# Side-chain swaps in a minibinder against an archaeal DNA-binding domain

A helical tyrosine, with a broad ring and a polar hydroxyl, was the most distinctive residue of this site. It belonged to the target, an archaeal methylated-DNA-[protein]-cysteine S-methyltransferase DNA binding domain-containing protein.

Target sequence: MKHKTQFERDVLVATYRIPKGKLSTYKRIAMKIGRPKAYRAVANALHKNPLWPIIPCHRVVSSDGSFSGPKKGANARRNSLEKEGIPIIDGKAKITSQTLF

Starting 80-residue minibinder: SDMDLLKGMSKAEQRRLVRAFMRAIEEEYKKGDVNALGAKLKEVVLEYGSKLMKRKIRKLEDPLDIMELVARIMKAAAAQ

Predicted starting complex, target first:
Amino acid sequence: MKHKTQFERDVLVATYRIPKGKLSTYKRIAMKIGRPKAYRAVANALHKNPLWPIIPCHRVVSSDGSFSGPKKGANARRNSLEKEGIPIIDGKAKITSQTLF
Amino acid sequence: SDMDLLKGMSKAEQRRLVRAFMRAIEEEYKKGDVNALGAKLKEVVLEYGSKLMKRKIRKLEDPLDIMELVARIMKAAAAQ
């Protein structure tokens, strides 16, 4: 069993809490866990530790609403988020005060 | 391989196990507490899991490690 760092744990726990119908950003997760500059590391931690379906990584997007990573995984995450009621406009998730977690 | 986790389980037993995981995830999600979810998932494995799953889960105390094993089981069951 590979050990997870405390940073990885904090990212996974924060992501777990995002409700269906809501979304967050890598930057916002980084801020929430006290590491505001570490948003690329947040993305890496989520991609490295794919605990789907238990951890809803598809609910975390870039600050502009874009879906990072290889096209296949990005498309799957976009489709999942859209099915949960987040509007997708020009391939990006629409981020509003009502949906941002 | 993760398919070895399913050894000795019928498809019906696998579906029962997966349904129990999904219920635990749904119920514990509202609490936002990964420790509570980890404990519940461990209980599900000990009740419905294969011999190998039970052996592995008994060695795990970290809820994130428990979640990782459960995710592997669910992925393997879906691949059949």

All structures and outcomes here were computed predictions, and real binding may differ.

At the start, the target's Tyr16 met binder residues Glu28, Tyr29, Val34 and Leu37, from helices 2 and 3. Binder helix 5 lay along the target loop holding Leu51, Pro53 and Ile54 and also reached the target's N-terminal region. Each design was compared with the reference, meaning the best design up to that point, and a swap was carried forward only when it improved predicted binding.

## 1. L60F

Leu60, in a binder loop, only grazed the target's Met1. Carrying L60F, the binder was predicted to bind about as well as the reference. Phe60 rested more fully against Met1, but a chain terminus is often mobile, and covering it probably offered little.

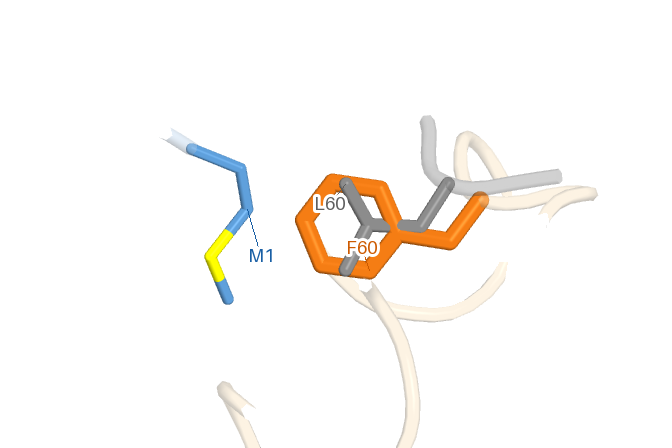
L60F beside target Met1, with the old side chain in gray, the new one in orange and the target in blue. Throughout, dashed lines are the polar contacts of just the one model drawn; some don't hold up in repeat predictions, and the text doesn't count them.

## 2. L64F

Leu64, on binder helix 5, lay against the target's Lys4, Arg9 and Leu12. The L64F swap helped predicted binding, and this design became the reference. Phe64 kept the same partners, while binder Tyr29 gained a main-chain hydrogen bond to target Tyr16 and binder Met67 reached target Ile55. The ring probably gave better coverage of Leu12 and the aliphatic stems of the basic residues.

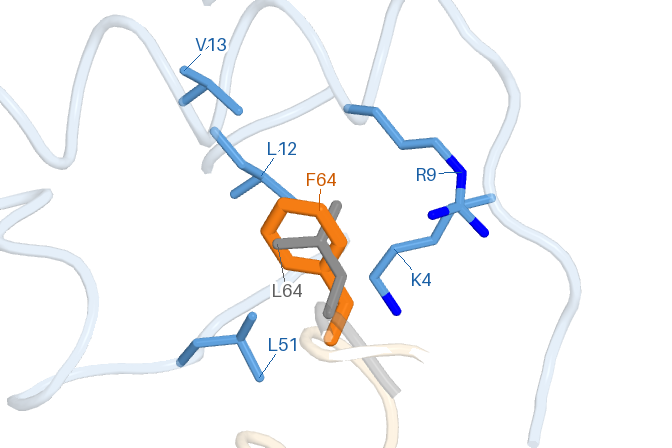
L64F among target Lys4, Arg9, Leu12, Val13 and Leu51.

## 3. V34I

Val34, on binder helix 3, touched the target's Val13 and Tyr16. With V34I introduced, binding was expected to stay about the same. Ile34 kept Tyr16 but lost Val13, and binder Ala71 picked up target Leu51. The extra carbon seemed to redistribute contact without improving the fit.

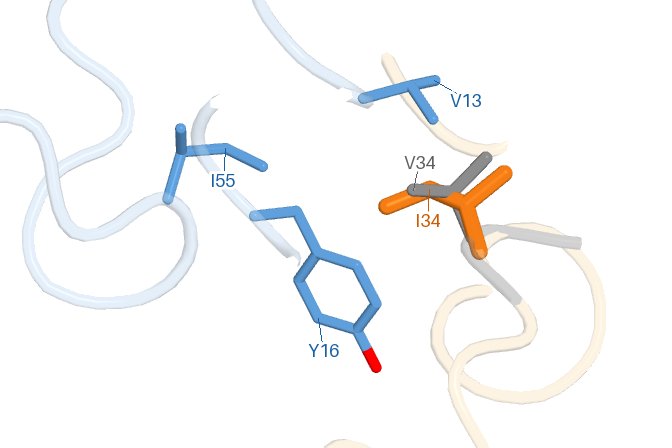
V34I near target Val13, Tyr16 and Ile55.

## 4. E68Y

Glu68, on binder helix 5, leaned on the target's Leu51. Carrying E68Y, the binder was essentially unchanged in modelled binding. Tyr68 spread across target Met1, Pro50 and Leu51, and binder Phe64 and Ala71 also met Leu51, while binder Tyr29 lost its packing against target Ile18. The gains may have been offset, or simply worth little.

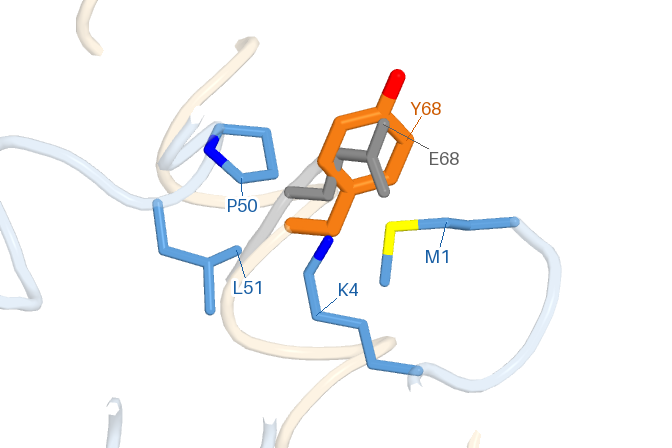
E68Y with target Met1, Lys4, Pro50 and Leu51.

## 5. E68Q

E68Q removed the charge from the binder's Glu68, which rested on target Leu51. The swap was neutral for predicted binding. Gln68 lay against Leu51 as well, suggesting that this contact depended on the carbon stem the two side chains share.

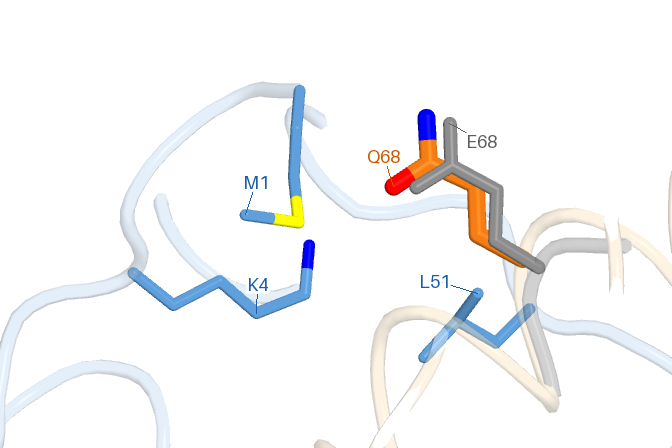
E68Q beside target Met1, Lys4 and Leu51.

## 6. V70L

Val70, on binder helix 5, sat against the target's Ile54. Once V70L was introduced, binding was predicted to weaken, so valine stayed. Leu70 still touched Ile54, and new contacts joined binder Met22 to target Pro53 and binder Phe64 to target Val13. These contacts did not explain the loss, though the longer leucine may have fitted the space less comfortably.

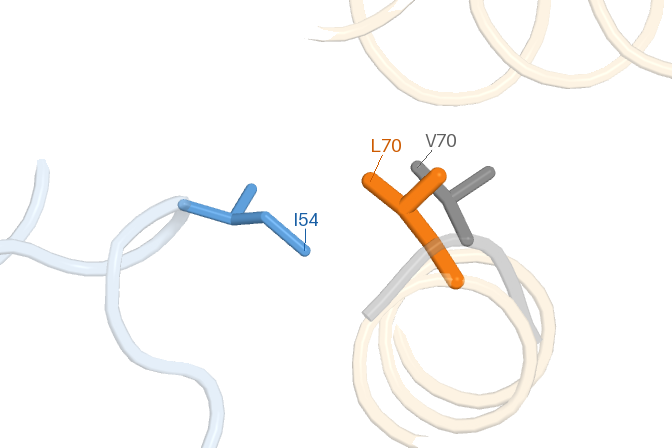
V70L next to target Ile54.

## 7. E68H

E68H put an imidazole ring where the binder's Glu68 met target Leu51. Carrying it, the binder was about level with the reference in computed binding. His68 touched target Pro50 and Leu51, and binder Ala71 also reached Leu51. As with tyrosine, wider coverage of this part of the loop appeared to add little.

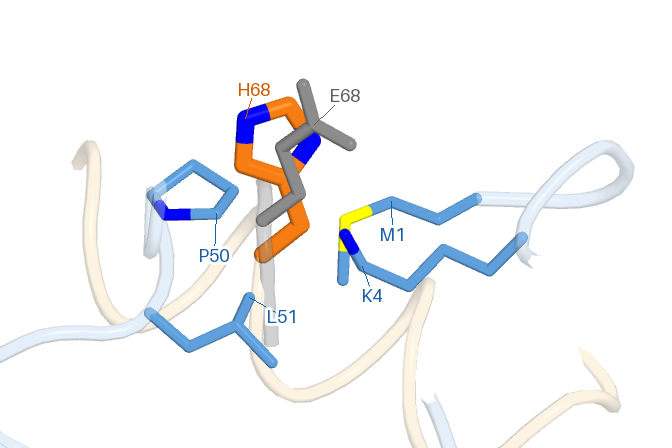
E68H near target Met1, Lys4, Pro50 and Leu51.

## 8. R72Q

Arg72, on binder helix 5, had no consistent partner on the target. The R72Q swap made no real difference to predicted binding. Gln72 found no partner either, and binder Glu68 slipped off target Leu51. Position 72 probably lay outside the working interface.

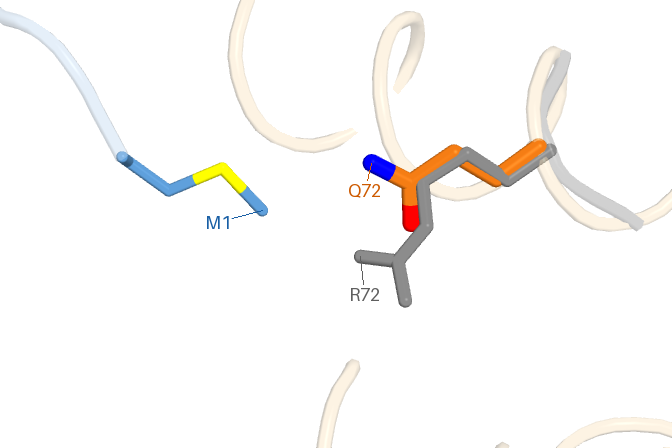
R72Q shown with target Met1.

## 9. D65L

Asp65, on binder helix 5, made only glancing contact with the target's Met1. With D65L in place, binding was expected to hold steady. Leu65 settled against Met1, and binder Asp62 gained a hydrogen bond to target His3. As at position 60, a hydrophobic partner for the terminal methionine seemed to have little value.

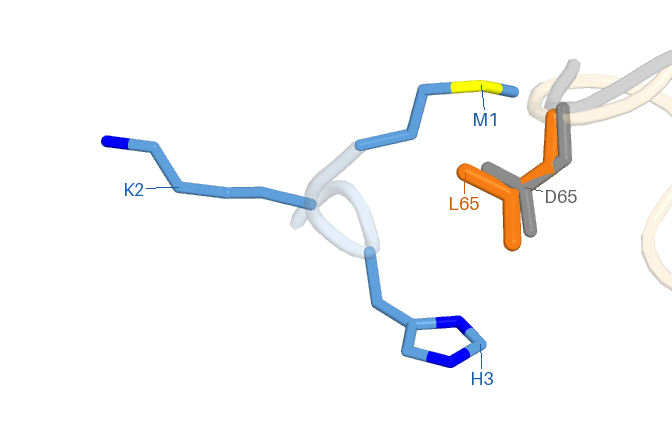
D65L alongside target Met1, Lys2 and His3.

## 10. L41I

Leu41, on binder helix 3, rested against the target's Ile54. Carrying L41I, the binder roughly matched the reference in predicted binding. Ile41, equal in volume but branched nearer the backbone, only brushed Ile54. Close contact from this position was apparently dispensable, perhaps because other binder side chains also covered Ile54.

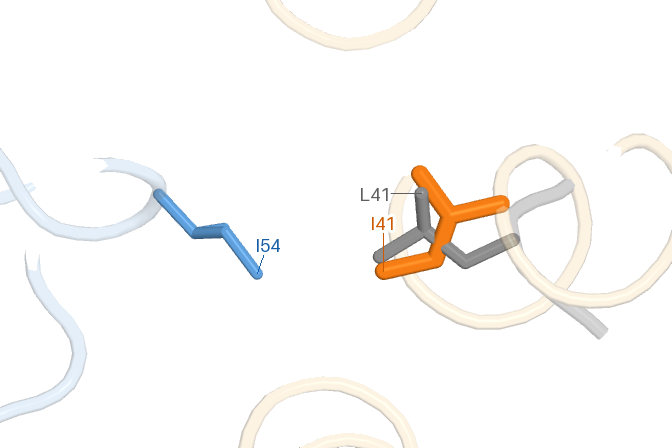
L41I beside target Ile54.

## 11. L41W

L41W replaced the same binder leucine, next to target Ile54, with tryptophan. The swap hurt predicted binding severely and was dropped. Trp41 still touched Ile54, but binder Glu28 and Tyr29 lost their main-chain hydrogen bonds to target Tyr16. The bulky indole probably displaced binder helix 2, disturbing the interface well beyond its own position.

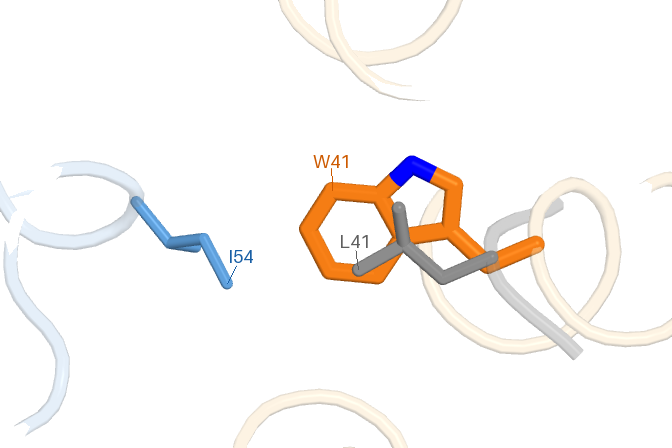
L41W beside target Ile54.

## 12. A71D

Ala71, on binder helix 5, lay just within reach of the target's Trp52 and Ile54. When A71D was introduced, modelled binding weakened, and alanine was retained. Asp71 only skimmed target Leu51, Trp52 and Ile54. Binder Met22, Phe64 and Met74 gained contact with target Pro53, Val13 and Ile54, respectively, while binder Glu68 lost Leu51. The likely cost was a carboxylate partly shielded from water by a hydrophobic loop, with no charged partner.

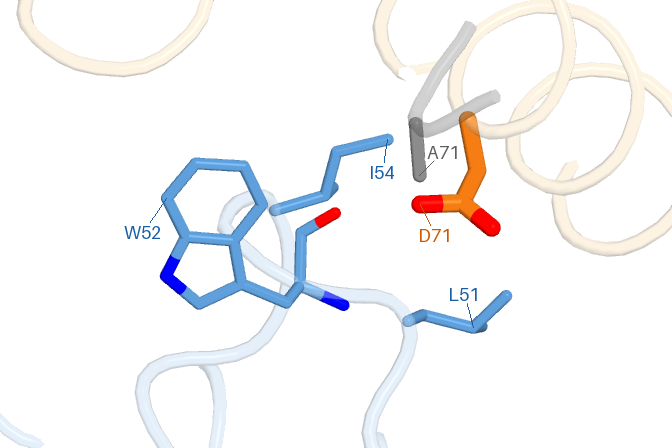
A71D facing target Leu51, Trp52 and Ile54.

## 13. Y29N

Tyr29, on binder helix 2, lay across the target's Arg17, Ile18 and Pro19. It hydrogen-bonded to the backbone of Ile18 and made a main-chain hydrogen bond to target Tyr16. Carrying Y29N, the binder improved in predicted binding and became the reference, now Y29N/L64F. Asn29 gave up the ring's contacts, kept the main-chain bond and added a hydrogen bond to the backbone of Tyr16. A short polar side chain may have let helix 2 sit more easily against the target.

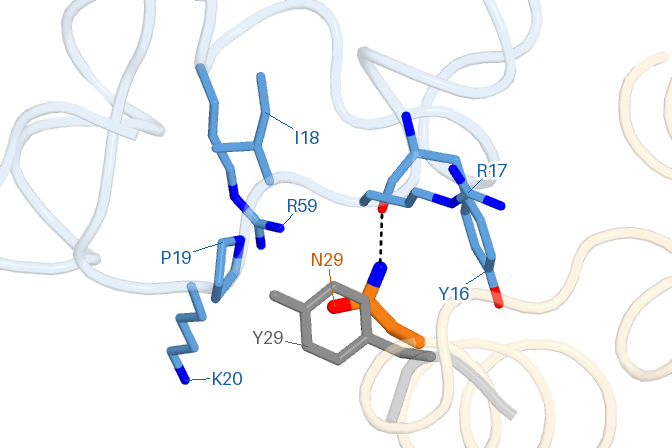
Y29N with target Tyr16, Arg17, Ile18 and Pro19.

## 14. E68S

In the new reference, the binder's Glu68 touched target Met1 and Leu51. The E68S swap was neutral for computed binding. Ser68 lost Met1 and hardly reached Leu51. Since larger, smaller and uncharged replacements all fared alike, this side chain probably contributed little.

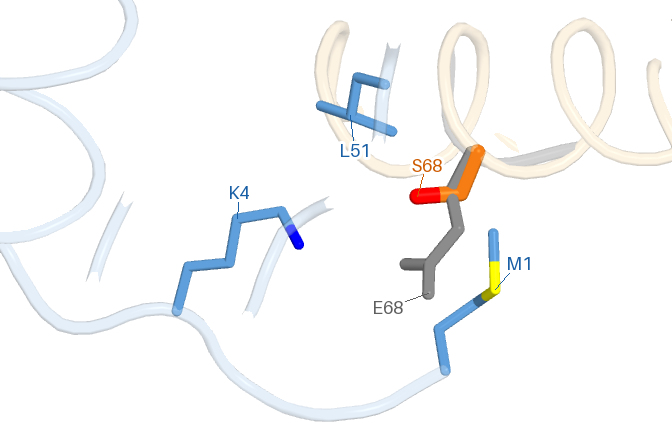
E68S near target Met1, Lys4 and Leu51.

## 15. F64Q

The binder's Phe64 now covered target Lys4, Arg9, Leu12 and Val13. With F64Q introduced, binding was predicted to weaken sharply, so phenylalanine stayed. Gln64 remained against Lys4 and Arg9 and hydrogen-bonded to Arg9, but lost Leu12 and Val13. Binder Lys75 also gained a hydrogen bond to the backbone of target Pro50. The new polar contacts apparently could not make up for uncovering the hydrophobic patch.

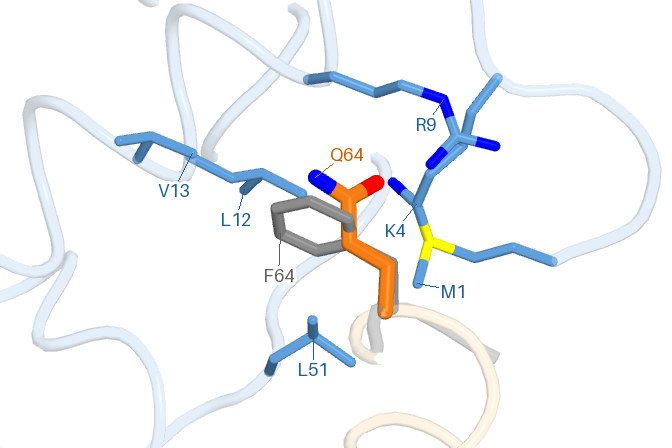
F64Q among target Lys4, Arg9, Leu12 and Val13.

## 16. L37Q

Leu37, on binder helix 3, leaned against the target's Tyr16. Carrying L37Q, the binder was predicted to bind better, and Y29N/L37Q/L64F became the reference. Gln37 still lay against Tyr16, now hydrogen-bonded to it, and also reached target Ile54. Glutamine probably suited the tyrosine's mixed character, offering a carbon stem for nonpolar contact and an amide for hydrogen bonding. Unlike glutamine at position 64, it added a bond without giving up a partner.

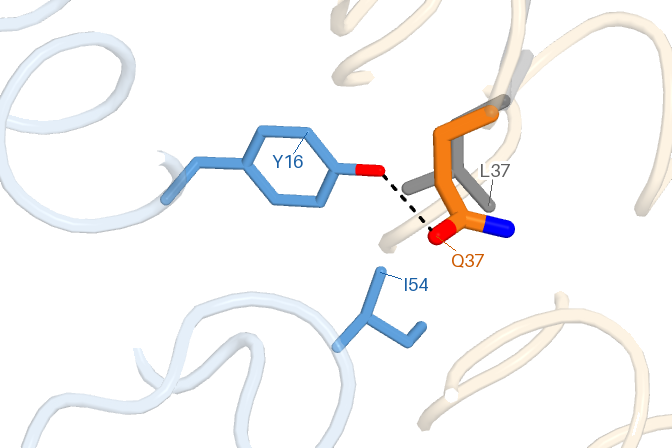
L37Q with target Tyr16 and Ile54.

## 17. D62S

Asp62, in the binder loop before helix 5, formed a salt bridge with the target's Arg9. The D62S swap hurt predicted binding and was not kept. Ser62 had no lasting contact with the target. Binder Phe64 traded target Lys4 for Met1, and binder Asp65 lost Met1. The charge pair had probably both attracted the target and steadied this end of the helix.

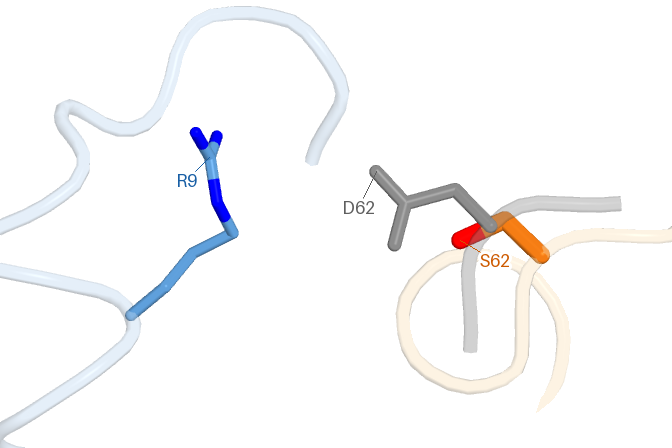
D62S opposite target Arg9.

## 18. N29D

The binder's Asn29 was hydrogen-bonded to target Tyr16 through both main chain and side chain. If N29D was introduced, binding was expected to stay about the same, so asparagine remained. Asp29 lost those bonds and formed a salt bridge with target Arg59. One kind of polar interaction seemed to stand in for the other, consistent with a position that suited short polar residues.

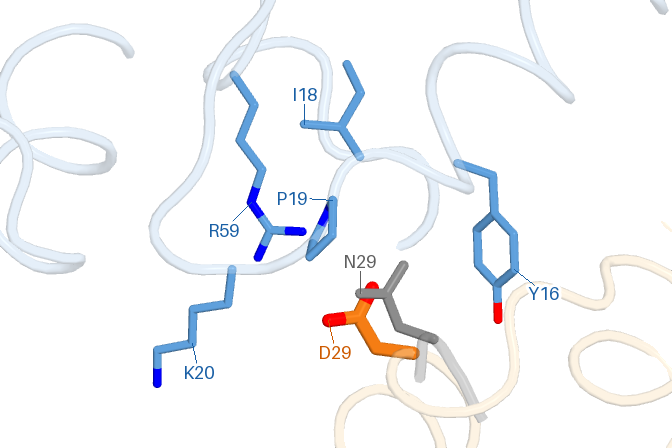
N29D near target Tyr16, Ile18, Pro19, Lys20 and Arg59.

## The best design and what the target favored

The best design overall carried Y29N/L37Q/L64F. Its predicted binding was far better than that of the start, and its interface was modelled with confidence.

Final sequence: SDMDLLKGMSKAEQRRLVRAFMRAIEEENKKGDVNAQGAKLKEVVLEYGSKLMKRKIRKLEDPFDIMELVARIMKAAAAQ

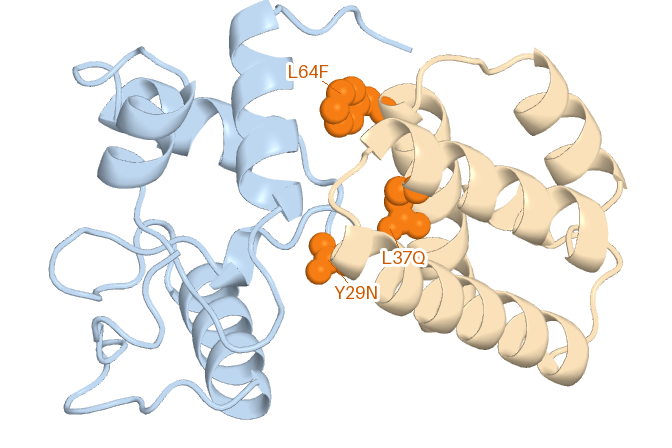
The whole final complex, with the target in pale blue, the binder in pale orange and the side chains changed by Y29N/L37Q/L64F as orange spheres.

Around the target's Tyr16, the predictions favored polar partners. Glutamine was preferred to leucine at binder position 37, and a short asparagine or aspartate to tyrosine at position 29. In the final model, binder Val34 supplied nonpolar contact there, while binder Glu28 and Gly32 made main-chain hydrogen bonds to target Tyr16 and Arg17, respectively.

At the target's Arg9 and Leu12, the predictions favored a hydrophobic ring beside a negative charge. Phenylalanine did best at binder position 64, with leucine behind it and glutamine far behind. Aspartate at binder position 62 paired with Arg9 and was preferred to serine.

Along the target loop around Ile54, they favored nonpolar binder residues of modest size: leucine or isoleucine at 41, valine at 70 and alanine at 71. Binder Ile25, Met67 and Met74 also lined this loop but were never varied. The swaps at binder positions 34, 60, 65, 68 and 72 left predicted binding about the same, even when they added contacts. The changes to avoid in the binder, by these predictions, were extra bulk at 41 or 70, a negative charge at 71, a polar replacement for the ring at 64 and loss of the acid at 62.